Substitutions in a minibinder against an iron-sulfur cluster assembly accessory protein

The target is an iron-sulfur cluster assembly accessory protein from Cytophagales.

Target sequence: MFENLHPVTISARAAEEIQKTMKTKNIPAGYGLRVGVKGGGCGGVSLLIGFDKPKNSDLIYTISDIPVLVDKKHTLYVMGKEVDYYEGEDANGFVFVEPINQIPKEPV

Starting binder sequence: SEIAEEIAKKLGLKPVKTKVEQIEEDRFEVTLIVKNTKRNRRLIEKRAKYSIEVFKAGNKRYFMFLGPEIKEGKDYIEVTFIVVRLPQ

All structures, and the effect of every substitution on binding, are computed rather than measured.

1. For the L66A+R85K mutant, the predicted outcome is tighter binding than the starting design. Binder loop residue L66 forms a backbone hydrogen bond with target I49 and rests against target F94; alanine keeps the bond but gives up the F94 contact. Binder strand position 85 only grazes target Y31, whether as arginine or lysine. Elsewhere, binder K46 and I82 gain contacts with target D90 and L48, respectively, and binder Y50 gains a backbone hydrogen bond with target F94. A smaller residue at 66 may let the surroundings settle closer, but this mutant cannot separate the two substitutions. Both are carried forward in the incumbent, the best design so far, on which each new mutant is built.

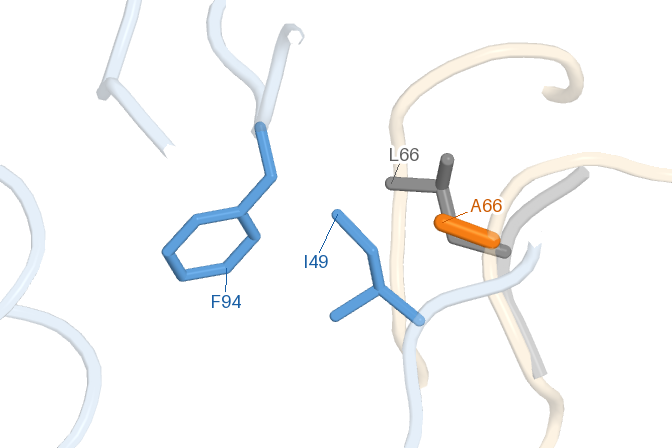
Close-up of L66A with target I49 and F94, showing the old side chain in gray, the new one in orange and target residues in blue. Throughout, dashed lines are the polar contacts of just the one model drawn; the text counts only contacts that most of the models share.

2. The R42K mutant, set against the incumbent, is predicted to be a roughly equivalent binder. In this background, neither arginine nor lysine at this helical position touches the target consistently, and the positive charge is conserved. A salt bridge between binder E24 and target K55 disappears at no evident cost. R42 is retained.

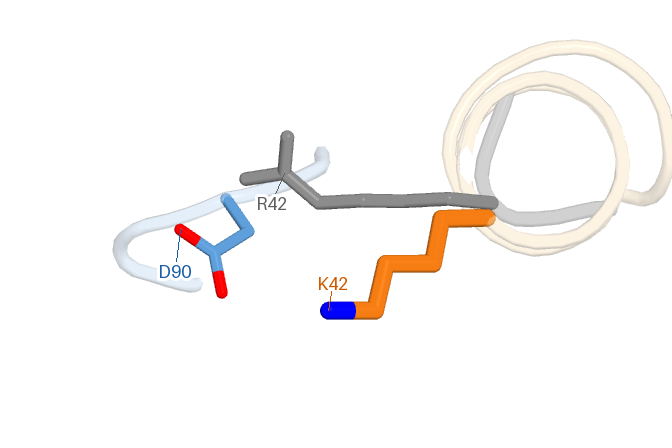
Close-up of R42K with target D90.

3. In the modelled complex, the R27W mutant binds less favorably than the incumbent. R27, on a binder strand, forms a salt bridge with target D52 while lying near the like charge of target K55. Tryptophan lies against target R34 and D52 but cannot pair charges with the aspartate. The salt bridge appears to be worth more than the new packing and any relief from repulsion, and R27 stays.

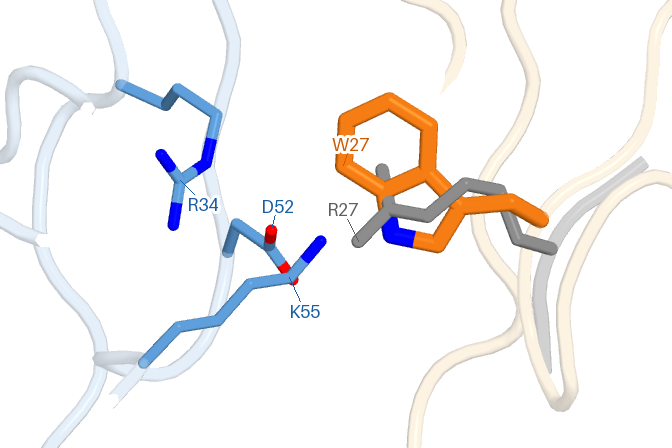
Close-up of R27W with target R34, D52 and K55.

4. Binding to the target is computed to be weaker for the A66L mutant than for the incumbent. The restored leucine keeps the backbone hydrogen bond with target I49 and touches target F94 again, while binder I82 loses its contact with target L48. Because binder K85 remains in place, this reversion isolates position 66 and shows that alanine is preferred to leucine there. The larger side chain may make its own contact at the expense of the fit nearby. A66 is kept.

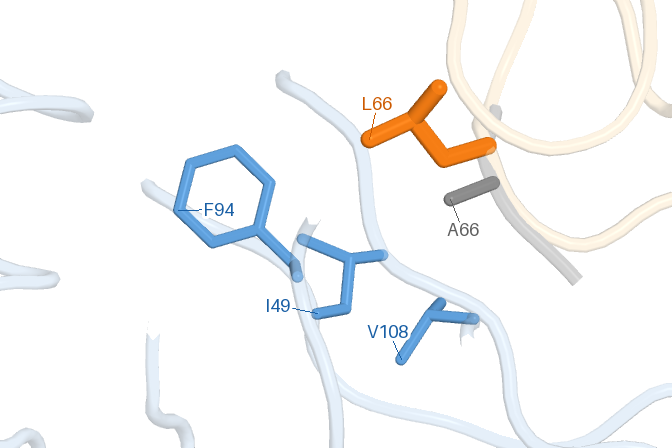
Close-up of A66L with target I49, F94 and V108.

5. For the E29G mutant, the expected outcome is binding on par with the incumbent. Glycine removes the salt bridge between this binder strand position and target K38 and makes no lasting contact of its own. The ion pair seems to contribute little on balance, as can happen when water competes for both charges. The substitution is not adopted.

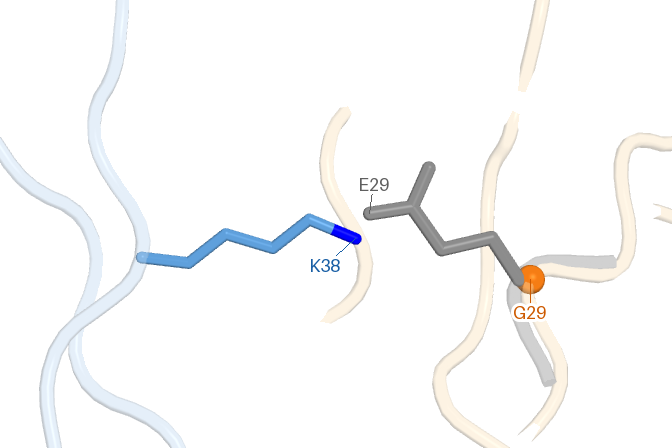
Close-up of E29G with target K38.

6. Set against the incumbent, the K46Y mutant is modelled as a comparable binder. K46, on a binder helix, leans on target D90 and forms a salt bridge with it. Tyrosine loses the charge pairing but contacts both D90 and A91 in the same target loop. The broader packing may offset the lost bridge, or neither may matter much. The incumbent keeps K46.

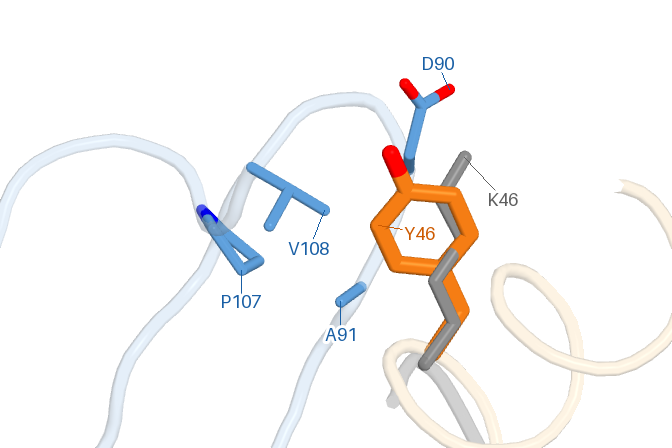
Close-up of K46Y with target D90, A91, P107 and V108.

7. In the computed complex, the Y50K+A66I mutant binds about as favorably as the incumbent. Binder helix residue Y50 lies along target G93, F94 and V95 and shares a backbone hydrogen bond with F94, whereas lysine holds no persistent contact. Isoleucine at 66 preserves the backbone bond to target I49 and reaches F94, and binder K46 stops packing against target D90. One substitution may compensate for the other, but the contacts do not explain why so many losses are tolerated. Neither is carried forward.

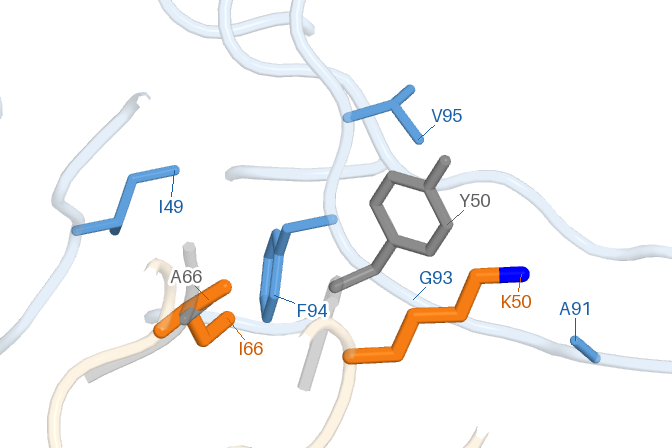
Close-up of Y50K+A66I with target I49, A91, G93, F94 and V95.

8. Binding to the target is predicted to be stronger for the Y50L mutant than for the incumbent. Leucine retains the backbone hydrogen bond with target F94, but packs against target N92 and G93 where tyrosine covered G93, F94 and V95. A smaller aliphatic side chain may seat the helix more comfortably against this target strand. Binder I82 loses its contact with target L48, so that contact is not required for a gain and is a doubtful explanation for mutants 1 and 4. Y50L joins the incumbent.

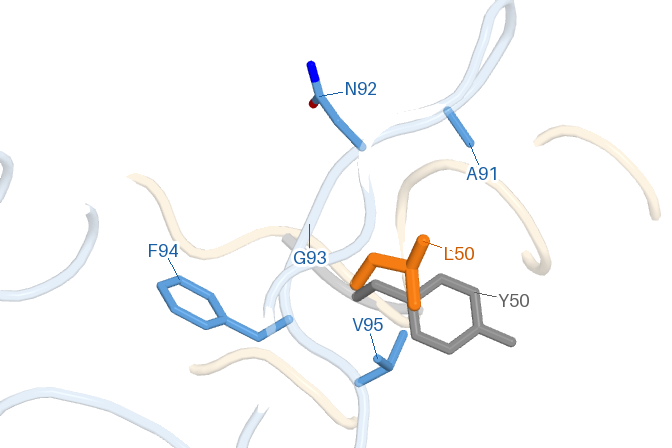
Close-up of Y50L with target A91, N92, G93, F94 and V95.

9. For the G67Q mutant, the predicted outcome is looser binding than the incumbent. G67, in a binder loop, only brushes target S46, L47 and L48. Glutamine adds a hydrogen bond to the backbone of target F94 and a contact with target F96, while binder F63 comes to touch target I27. These gains do not account for the result; the loop may need the small size or backbone freedom of glycine. G67 is retained.

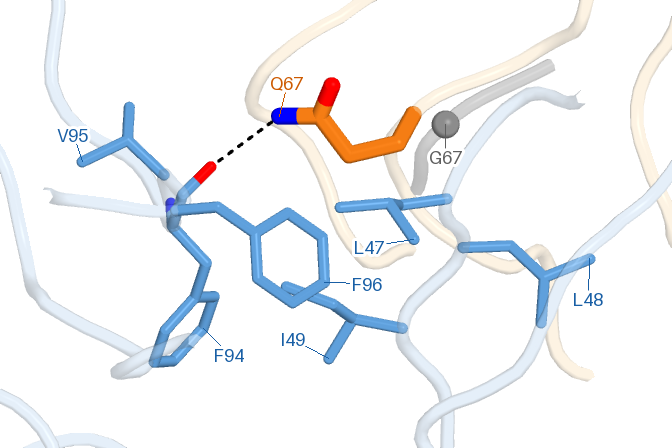
Close-up of G67Q with target L47, L48, I49, F94, V95 and F96.

10. The F65V mutant, compared with the incumbent, is expected to be a far weaker binder. From its loop, binder F65 spreads across target strand residues R34, L48, I49, G50 and D52. With valine, the binder cannot be placed reliably on the target, so no new contacts can be described. This suggests that the aromatic ring is an anchor whose broad, flat surface a short branched side chain cannot replace. F65 stays.

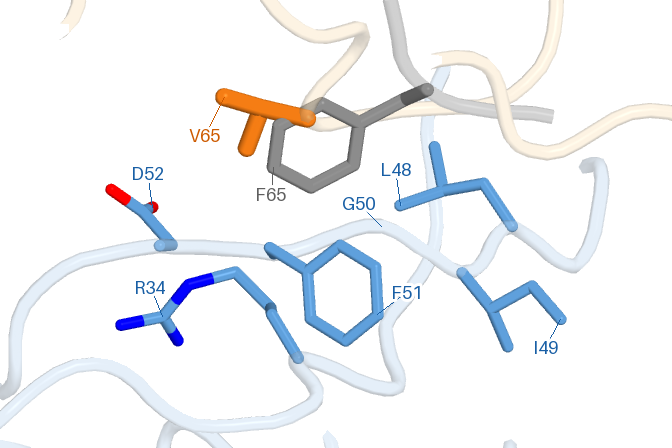
Close-up of F65V with target R34, L48, I49, G50, F51 and D52.

11. In the modelled complex, the E69K mutant binds less favorably than the incumbent. E69, on a binder strand, rests against target K38 and forms a salt bridge with it. Lysine remains in contact with K38, placing two positive charges side by side. Either the missing bridge or the new repulsion could be responsible, and the substitution is discarded.

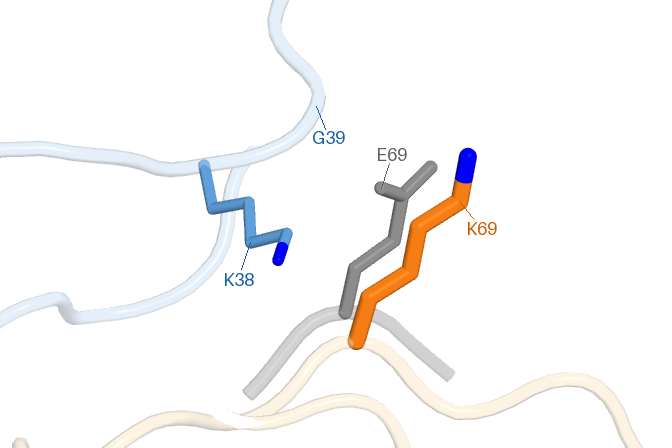
Close-up of E69K with target K38 and G39.

12. Binding is computed to be weaker for the R27N+A66V mutant than for the incumbent. Asparagine at 27 gives up the salt bridge with target D52 and scarcely reaches either D52 or K55. Valine at 66 keeps the backbone bond with target I49 and adds packing against that residue. Binder K46 also loses contact with target A91, and binder F65 with target D52. The result agrees with the earlier preferences for R27 and A66, although the cost cannot be assigned to either substitution alone. Both are dropped.

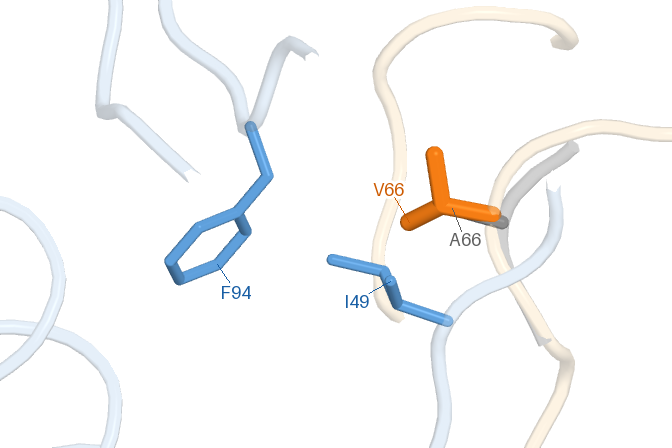
Close-up of A66V with target I49 and F94.

13. For the E69L mutant, the prediction is binding on par with the incumbent. Leucine exchanges the salt bridge with target K38 for a contact with target G39, and the backbones of binder G67 and P68 gain hydrogen bonds to target S46. Since a neutral residue is tolerated, the penalty of E69K plausibly comes from repulsion, though the new contacts here could be masking the loss of the bridge. E69 is kept.

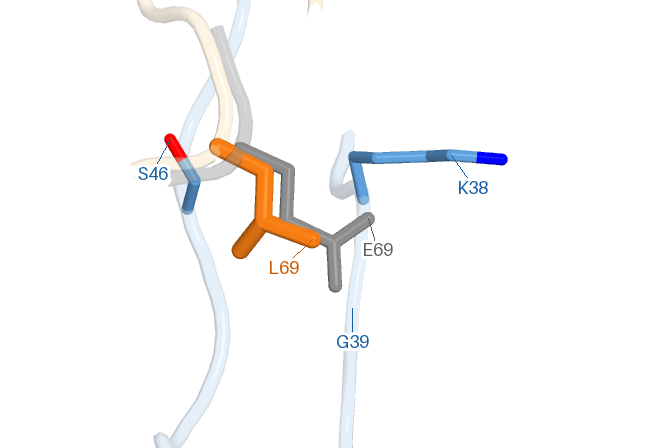
Close-up of E69L with target K38, G39 and S46.

14. Set against the incumbent, the F63V mutant is predicted to be a far stronger binder. F63, on a binder strand, contacts target G50 and F51, whereas valine touches only F51. Meanwhile, binder F65 extends its contacts to target F51, and binder P87 gains a contact with target Y31. Valine is well suited to strands, and removing the bulky ring may allow nearby F65 to sit more fully on the target. F63V is carried forward.

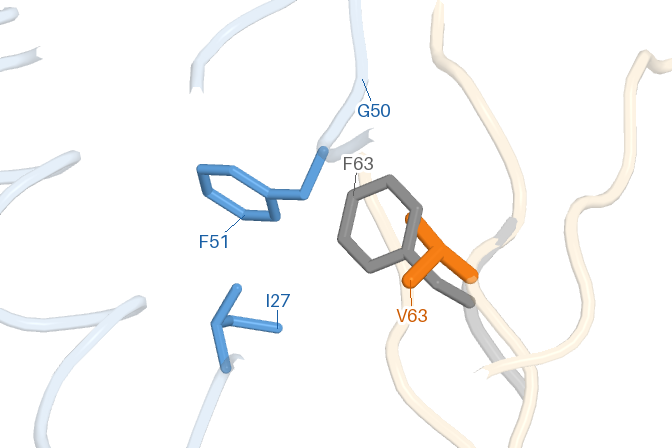
Close-up of F63V with target I27, G50 and F51.

15. In the computed complex, the F65E mutant binds far less favorably than the incumbent. Glutamate keeps the ring's contacts with target I49 and G50 but loses those with R34, L48, F51 and D52. Binder E69 replaces E29 in packing against target K38, and binder V84 and L86 reach target D52 and P28, respectively, without making up the deficit. A charge on this partly nonpolar patch may be costly, but the large loss with valine as well points to the missing ring as the shared cause. F65 is retained.

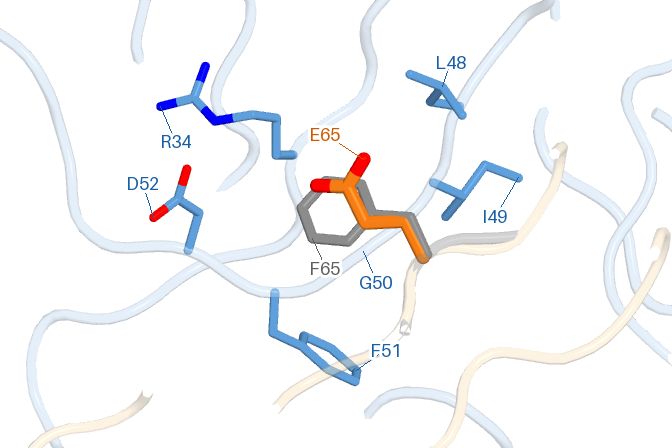
Close-up of F65E with target R34, L48, I49, G50, F51 and D52.

16. Binding is predicted to be far weaker for the R27K+V63R mutant than for the incumbent. Lysine at 27 preserves the salt bridge with target D52, while arginine at 63 trades packing against target F51 for a hydrogen bond to its backbone. The binder shifts on the target, losing salt bridges from its D26 and R42 to target K53 and D90, respectively, and the contact of its K46 with target A91. A long, charged residue at 63 is the more plausible cause, but neither substitution is tested alone. Neither is adopted.

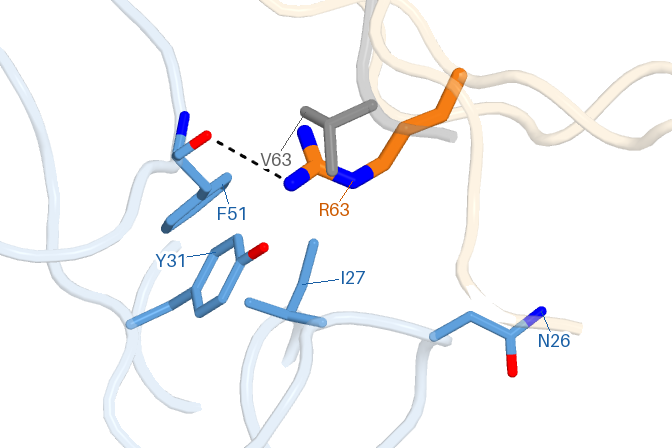
Close-up of V63R with target N26, I27, Y31 and F51.

The best design overall is mutant 14, which carries Y50L+F63V+L66A+R85K. It is predicted to bind far more strongly than the starting design, and its interface is modelled with confidence.

Final binder sequence: SEIAEEIAKKLGLKPVKTKVEQIEEDRFEVTLIVKNTKRNRRLIEKRAKLSIEVFKAGNKRYVMFAGPEIKEGKDYIEVTFIVVKLPQ

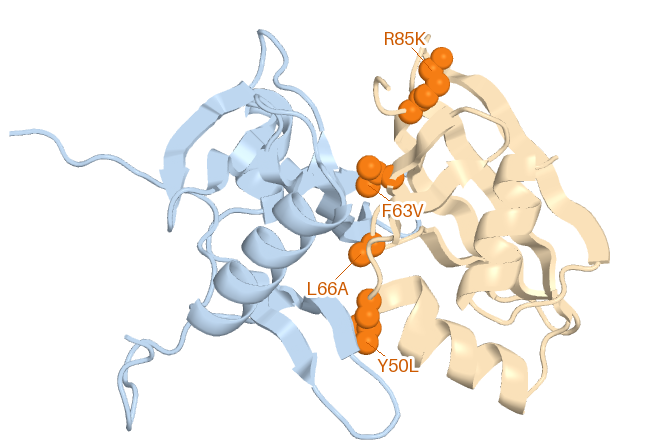
The whole final complex, with the target in pale blue, the binder in pale orange and side chains that differ from the start as orange spheres.

The predictions favor a binder centered on the target strand from L48 to D52, with the aromatic ring of binder F65 covering it and compact residues nearby: valine at 63, alanine at 66 and glycine at 67. Backbone hydrogen bonds join binder A66 to target I49 and binder L50 to target F94, and leucine is preferred to tyrosine at 50. A positive residue at 27 pairs with target D52, with arginine the best supported choice. Binder I52, V54, R61, L86 and P87 also contact the target, but their preferences are untested, and K85 has no demonstrated benefit of its own.

The predictions disfavor removing the ring at 65, losing the charge at 27, placing bulky residues at 63 or 67, restoring leucine at 66, and setting a positive charge at 69 beside target K38. The salt bridges from binder positions 29, 46 and 69 each appear replaceable in the backgrounds tested. Added contacts alone are a poor guide against this target: every predicted gain involves a smaller side chain at the interface, with F65 left intact.